Questions and Answers on a Minibinder for an Anti-Sigma Factor Antagonist

The surface that the binder covers lies in the second half of the target, an anti-sigma factor antagonist from Actinomycetota. It is built mostly from helices, joined by a short loop, and it mixes exposed hydrophobic side chains with small polar ones and a pair of lysines. Structures and outcomes alike are computed here; nobody has measured the binding.

Target sequence: MDLRLDVSEQDGWSVLQVGGEIDVATAPRLREQLLKLVNDQRYSIVVDLEAVDFIDSTGLGVLIGARKRVRLHDGDVKLICTEPRIVKVFEITGLDQVFQIHPSLDDAVAG
Starting binder sequence: SMEERAFDAFFERLRTAVVAMDFARARRIAERYLATQGDPEARRILRQIARVLKRLEEEEDEEEKDRLMVELLGLRIKLYGYMEALFRQ

Here is the predicted structure of the unmutated complex.
Amino acid sequence: MDLRLDVSEQDGWSVLQVGGEIDVATAPRLREQLLKLVNDQRYSIVVDLEAVDFIDSTGLGVLIGARKRVRLHDGDVKLICTEPRIVKVFEITGLDQVFQIHPSLDDAVAG
Amino acid sequence: SMEERAFDAFFERLRTAVVAMDFARARRIAERYLATQGDPEARRILRQIARVLKRLEEEEDEEEKDRLMVELLGLRIKLYGYMEALFRQ
Repeated sequence: MDLRLDVSEQDGWSVLQVGGEIDVATAPRLREQLLKLVNDQRYSIVVDLEAVDFIDSTGLGVLIGARKRVRLHDGDVKLICTEPRIVKVFEITGLDQVFQIHPSLDDAVAG
Repeated sequence: SMEERAFDAFFERLRTAVVAMDFARARRIAERYLATQGDPEARRILRQIARVLKRLEEEEDEEEKDRLMVELLGLRIKLYGYMEALFRQ
């Protein structure tokens, strides 16, 4: 299983594009990249999940942990996700009440 | 169905208690719903949820609490998927 990670920036937000499957095998790489951003004092993070095919509880845990870290510095982790199957995972767990989930990057950074 | 609506209400109450970090209340909610269930797999998952919630009540180590929370997320997702499939039968 391949996990693609790509970092860019827009309007003061660090944008992490994620592709593939986020599970126990790939979650460490996602965690490492998010920790790199935090260690570089990048506390305004958008995680773009539009190319993600699958996410499990391990992946959700990584996102929760990253948000927890940036919140110590008054930052946030926002998500981009439109795929109903993936959005449903956030709804089932109640994490749609924790994360701002946006339909596009422009929407995410405008707020 | 009445059973589906009962599950939805239970699942929402469980979610609310977990978000509030009220693990004792969450465990009681899970145990009460378990007592109404006859399906062996639903019962098995619900027992696992109750067990993890009990550990969360007692755990003070932040890394272990994080691990238990991830386990709980997985079990809640598993239960939801199983019950959704069961109701479609």

The binder is a small bundle of four helices, and its first and last face the target. From helix 1, Phe11 rests on the target's Ile92, while the side chain of Arg15 hydrogen-bonds to the backbone of Glu91 and lies against Thr93 and Gly94. From helix 4, Glu62 and Asp66 form salt bridges with the target's Lys68, Val70 meets Ser57, Leu73, Arg76 and Ile77 gather around Thr93, and Tyr80 covers Lys88 and Ile92.

1. Q: What happens when three polar or small positions change together: arginine 15 to methionine on helix 1, with glycine 74 to aspartate and arginine 76 to lysine on helix 4?
A: Predicted binding is sharply reduced, so the starting design remains the best design so far. Met15 still touches the target's Ile92, Thr93 and Gly94, but the hydrogen bond to the backbone of Glu91 is gone. Lys76 keeps the contacts of Arg76, and residue 74 stays at the edge of Ser57. Losing a polar, charged partner at 15 may matter, though the three changes are not separated.

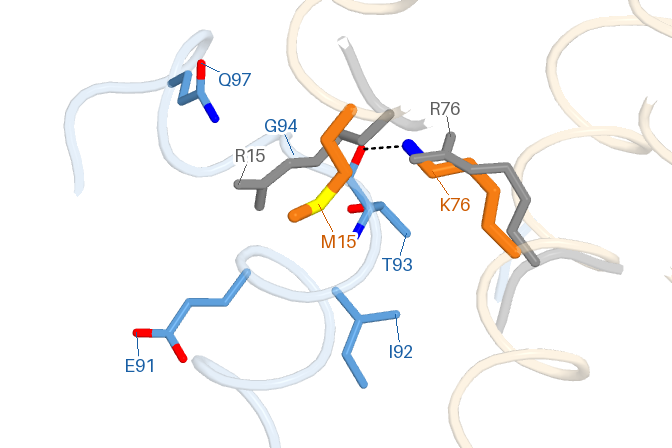
Arginine 15 to methionine and arginine 76 to lysine, with the old side chains in gray, the new ones in orange and the target's Glu91, Ile92, Thr93, Gly94 and Gln97 in blue. These views use one predicted model apiece and draw its polar contacts as dashes; the description keeps to bonds found in a majority of the models.

2. Q: Leucine 56 sits on helix 3, away from the target. What does leucine 56 to arginine do?
A: Predicted affinity is about unchanged, and the best design so far stays as it is. Neither side chain has a steady contact with the target. The salt bridge between the binder's Glu62 and the target's Lys68 disappears in this model, yet the prediction hardly moves, which suggests that this bridge contributes little.

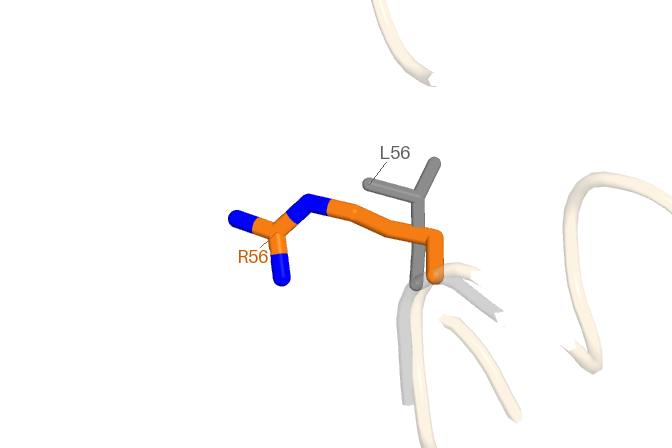
Leucine 56 to arginine, with no target residue close enough to be drawn.

3. Q: Isoleucine 77 faces the target from helix 4. What if only its shape changes, isoleucine 77 to leucine?
A: The variant performs about level with the best design so far in silico, and is not carried forward. Ile77 touches the target's Thr93; Leu77 reaches Val89 and Ile92 as well. The two side chains are equally greasy and similar in size, which may be why the extra contacts bring no predicted gain by themselves.

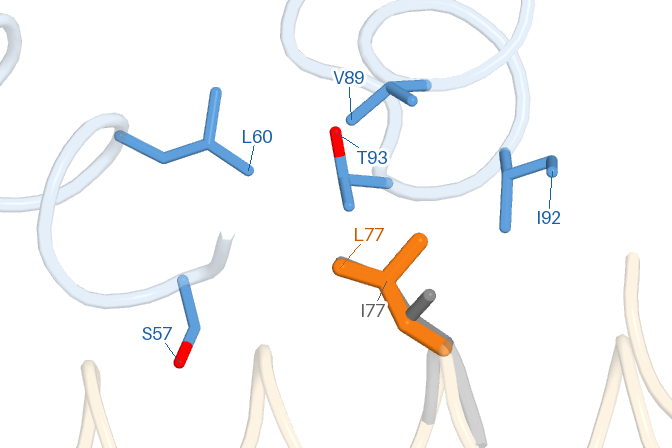
Isoleucine 77 to leucine, beside the target's Ser57, Leu60, Val89, Ile92 and Thr93.

4. Q: Does a new positive charge near the start of helix 1 matter, methionine 2 to arginine?
A: Predicted binding is essentially unchanged, and the best design so far is kept. Residue 2 has no steady contact with the target before or after the change, so a neutral result is unsurprising.

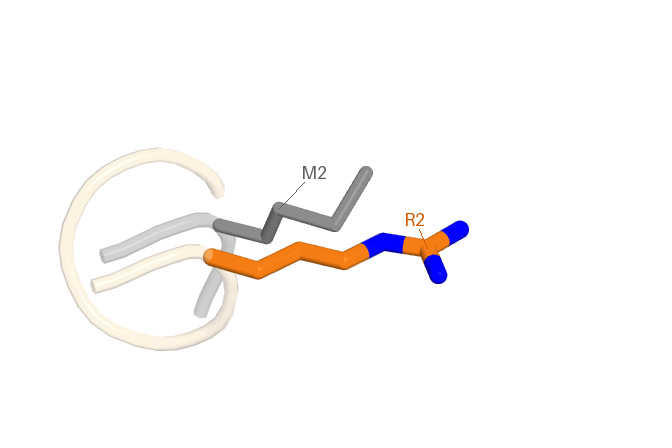
Methionine 2 to arginine, with no target residue close enough to be drawn.

5. Q: Two helix 4 positions change at once here: glycine 74 to leucine and tyrosine 80 to methionine. How does the pair fare?
A: It is computed to be strongly unfavorable, and the best design so far stands. Before the change, Gly74 only grazes the target's Ser57, while Tyr80 lies over Lys88 and Ile92. Afterward the model places neither new side chain reliably, so there are no new contacts to interpret. Extra bulk at 74 and the loss of an aromatic ring at 80 are both possible causes, and this variant cannot tell them apart.

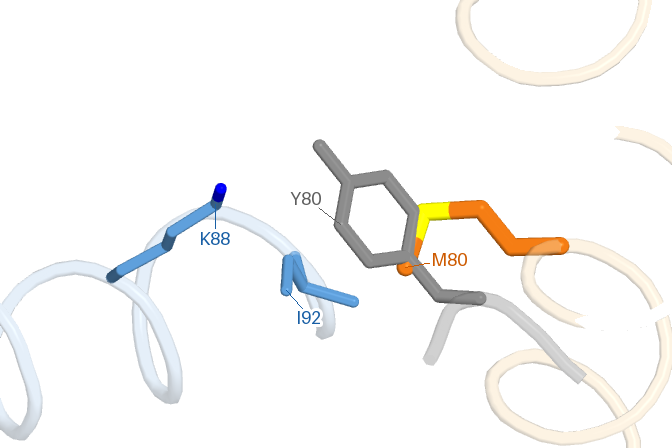
Tyrosine 80 to methionine, beside the target's Lys88 and Ile92.

6. Q: Isoleucine 77 to leucine returns, now with two changes on helix 3, leucine 53 to alanine and glutamate 57 to alanine. What does the combination do?
A: It is predicted to strengthen binding and becomes the best design so far, so all three changes are carried forward. Leu77 again touches the target's Val89, Ile92 and Thr93, but that change alone was neutral. Positions 53 and 57 have no steady contact with the target in either form. The gain therefore appears only with the alanines present, and the contacts do not show how they help.

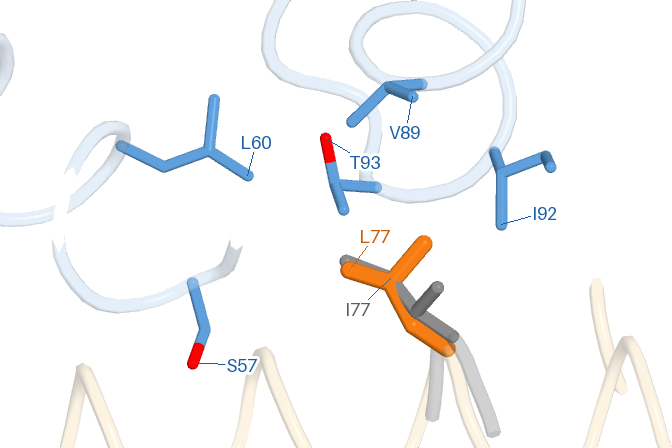
Isoleucine 77 to leucine, beside the target's Ser57, Leu60, Val89, Ile92 and Thr93.

7. Q: What about two more positions off the interface, proline 40 to glycine in a loop and lysine 54 to arginine on helix 3?
A: This variant outperforms the best design so far in silico and replaces it, with both changes kept. Neither position has a steady contact with the target, before or after. Lysine to arginine preserves the positive charge, while proline to glycine makes the loop chain more flexible; the contacts do not explain the improvement, and the two changes are not separated.

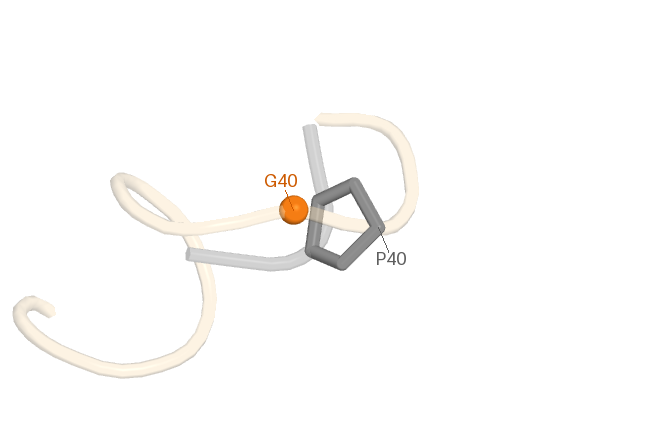
Proline 40 to glycine, with no target residue close enough to be drawn.

8. Q: Valine 70 on helix 4 lies against the target's Ser57. Would a polar side chain of similar size do as well, valine 70 to threonine?
A: Yes, about as well: predicted affinity is unchanged, and the best design so far keeps its valine. Thr70 still lies against Ser57 and also touches Thr58. Similar size and small polar neighbors may make the two side chains interchangeable here.

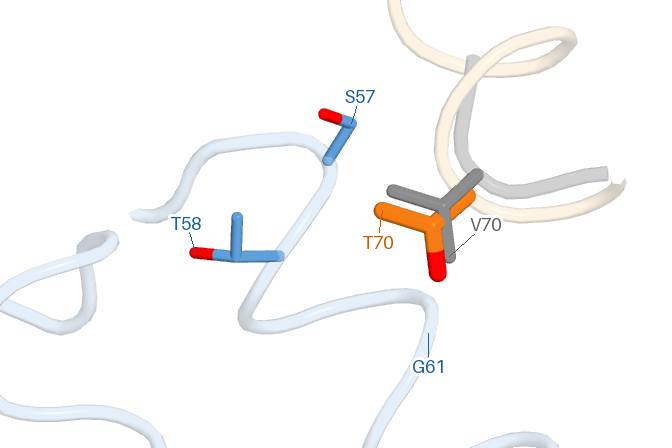
Valine 70 to threonine, beside the target's Ser57, Thr58 and Gly61.

9. Q: Two helix 1 contacts change together: phenylalanine 11 to glutamine and arginine 15 to glutamate. What follows?
A: Predicted affinity falls steeply, and the best design so far remains. Gln11 has only a slight contact with the target's Ile92, which Phe11 covered. Glu15 gains a hydrogen bond to Gln97 but loses the one to the backbone of Glu91, and its negative charge now sits close to that of Asp96. Lost hydrophobic cover and charge repulsion are both plausible reasons, in unknown shares.

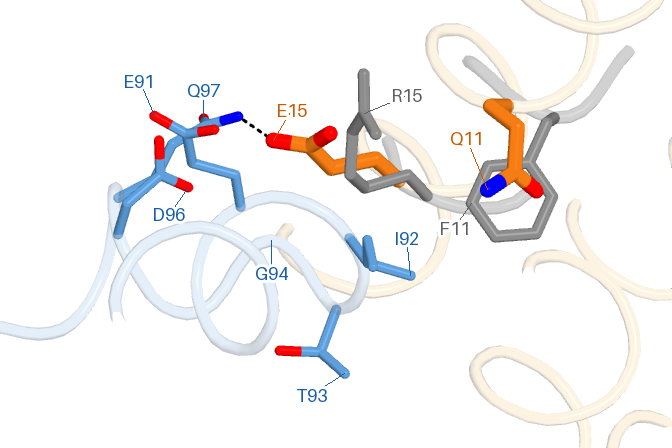
Phenylalanine 11 to glutamine and arginine 15 to glutamate, beside the target's Glu91, Ile92, Thr93, Gly94, Asp96 and Gln97.

10. Q: What if arginine 15 to glutamine on helix 1 is joined by glycine 74 to glutamine and leucine 77 to valine on helix 4?
A: The variant underperforms by a wide margin in silico, and the best design so far is kept. Arg15 had its hydrogen bond to the backbone of Glu91, and Leu77 its contacts with the target's Val89, Ile92 and Thr93. The new side chains have no dependable placement in the model, so the contacts cannot say which change does the harm.

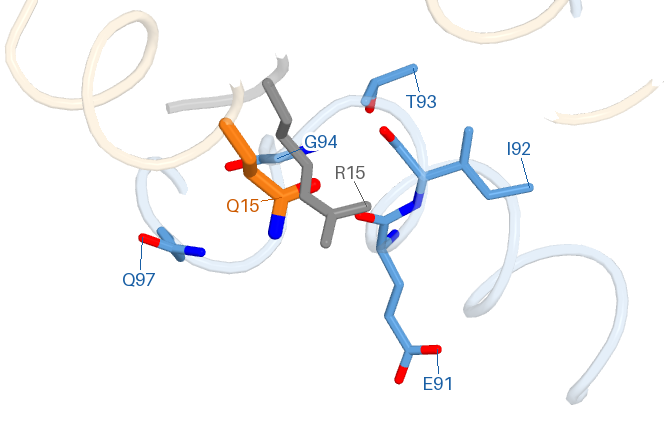
Arginine 15 to glutamine, beside the target's Glu91, Ile92, Thr93, Gly94 and Gln97.

11. Q: Position 77 touches hydrophobic target residues. How does a larger, aromatic side chain do there, leucine 77 to phenylalanine, with nothing else altered?
A: It is predicted to weaken binding severely, and Leu77 stays in the best design so far. Leu77 touches the target's Val89, Ile92 and Thr93, whereas the model settles on no trustworthy position for Phe77. The ring may simply be too big for the space.

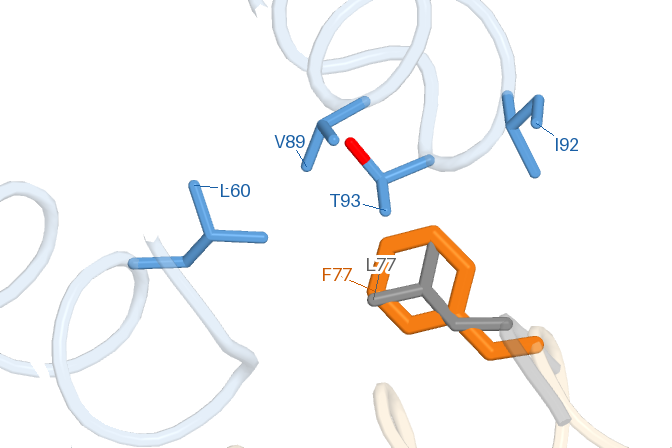
Leucine 77 to phenylalanine, beside the target's Leu60, Val89, Ile92 and Thr93.

12. Q: Glycine 74 has so far changed only in company. What does it do alone, as glycine 74 to glutamate?
A: Predicted binding is reduced, plainly though not drastically, and the best design so far keeps its glycine. Both Gly74 and Glu74 make only slight contact with the target's Ser57, so the contacts explain little. One possibility is that a larger side chain is awkward at this edge.

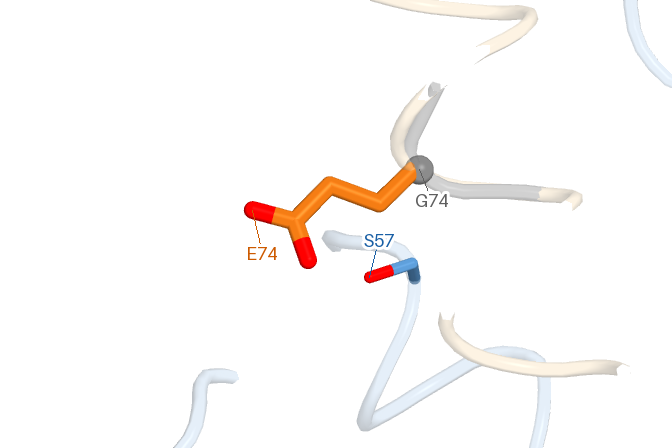
Glycine 74 to glutamate, beside the target's Ser57.

13. Q: And phenylalanine 11 on its own, as phenylalanine 11 to arginine?
A: The change is computed to be highly unfavorable, and the best design so far is unaltered. Phe11 covers the target's Ile92; Arg11 scarcely meets it. The neighboring Arg15 also loses its hydrogen bond to the backbone of Glu91 and its contact with Thr93. A charged side chain is probably a poor partner for a hydrophobic isoleucine.

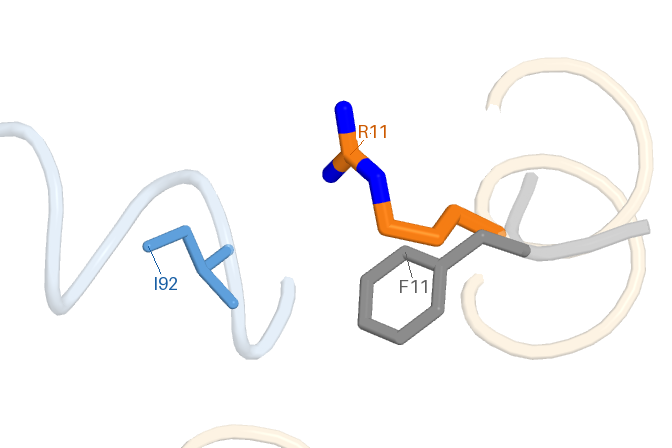
Phenylalanine 11 to arginine, beside the target's Ile92.

14. Q: What if helix 1 becomes greasier at one position and more polar at another, with arginine 15 to leucine and valine 19 to threonine?
A: Predicted affinity drops a long way, and neither change is kept. Leu15 touches only the target's Gly94, without the hydrogen bond to the backbone of Glu91 or the contact with Thr93. Val19 had rested on Gly94; Thr19 has just a faint contact with Gln97. Leucine cannot replace arginine's polar interaction, but the part played by position 19 remains open.

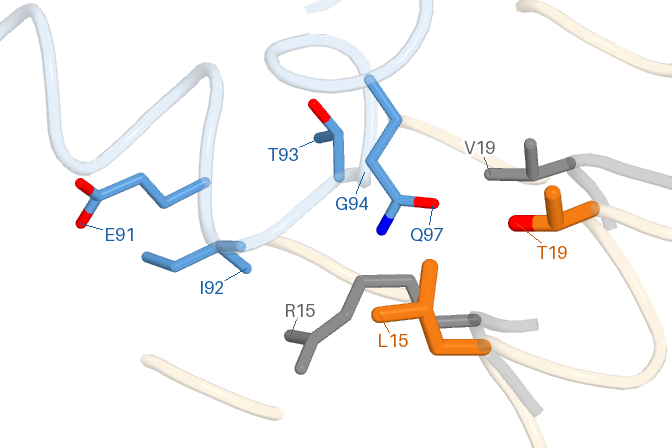
Arginine 15 to leucine and valine 19 to threonine, beside the target's Glu91, Ile92, Thr93, Gly94 and Gln97.

15. Q: Arginine 76 on helix 4 hydrogen-bonds through its side chain to the backbone of the target's Thr93. What does arginine 76 to glutamine do?
A: Predicted binding is improved, and this variant becomes the best design so far. That is not what the contacts would suggest: Gln76 loses the hydrogen bond and has only light contact with Ile92 and Thr93. The model offers no clear reason for the gain.

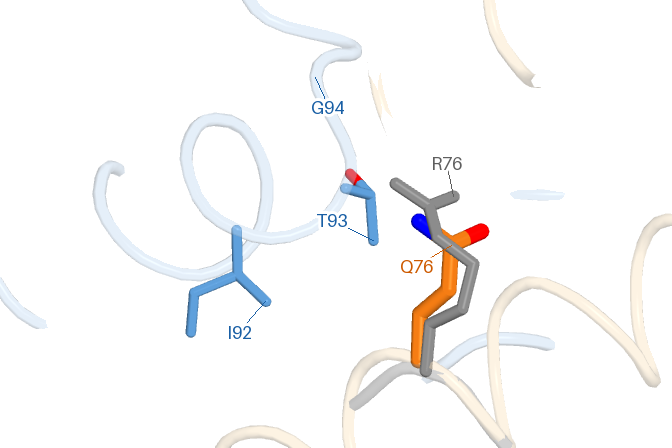
Arginine 76 to glutamine, beside the target's Ile92, Thr93 and Gly94.

16. Q: Glutamate 62 on helix 4 forms a salt bridge with the target's Lys68. What if that charge is removed, glutamate 62 to valine?
A: Predicted affinity stays about the same, and the best design so far keeps its glutamate. Val62 has no steady contact with the target. Asp66, also negative, may satisfy Lys68 well enough alone.

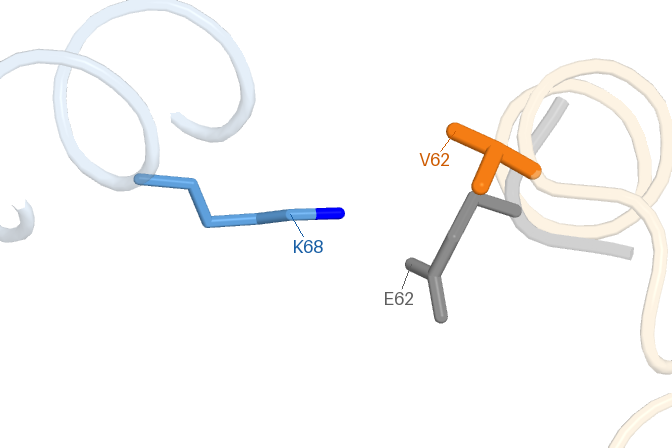
Glutamate 62 to valine, beside the target's Lys68.

The overall best is thus the variant with glutamine 76, which also carries glycine 40, alanine 53, arginine 54, alanine 57 and leucine 77. It is predicted to bind far better than the starting design.

Final binder sequence: SMEERAFDAFFERLRTAVVAMDFARARRIAERYLATQGDGEARRILRQIARVARRLAEEEDEEEKDRLMVELLGLQLKLYGYMEALFRQ

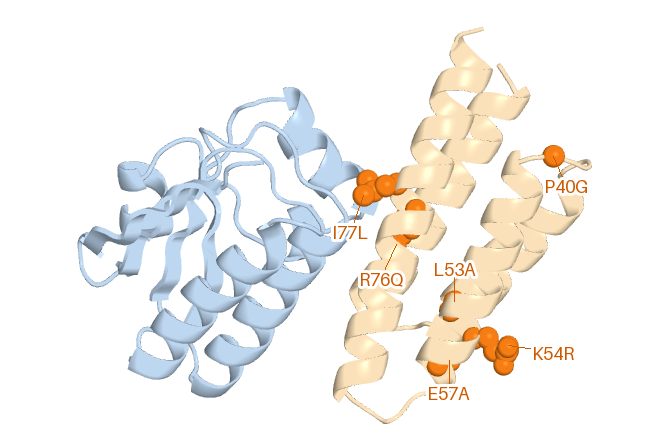
The whole final complex, with the target in pale blue, the binder in pale orange and the side chains that differ from the start as orange spheres.

Q: What, then, does this target want from a binder?
A: The predictions favor an aromatic side chain at position 11, over the target's Ile92; arginine there is strongly unfavorable even alone. They favor arginine at 15, beside Glu91, Thr93 and Gly94. Methionine, glutamate, glutamine and leucine all accompany large predicted losses, though always alongside other changes. At 77 a mid-sized hydrophobic side chain suits Val89, Ile92 and Thr93: leucine and isoleucine perform alike, while phenylalanine is best avoided.

Position 74 is best left as glycine, since glutamate alone weakens predicted binding and every other replacement came in a losing combination. Tyr80, over Lys88 and Ile92, looks worth keeping, but its replacement was never tested alone. Position 70 accepts valine or threonine near Ser57. Negative charge suits Lys68, yet the bridge from Glu62 seems dispensable while Asp66 remains. Glutamine is preferred to arginine at 76 despite making fewer contacts. Finally, changes away from the interface, at 40, 53, 54 and 57, came with predicted gains, so the contacts alone are an incomplete guide.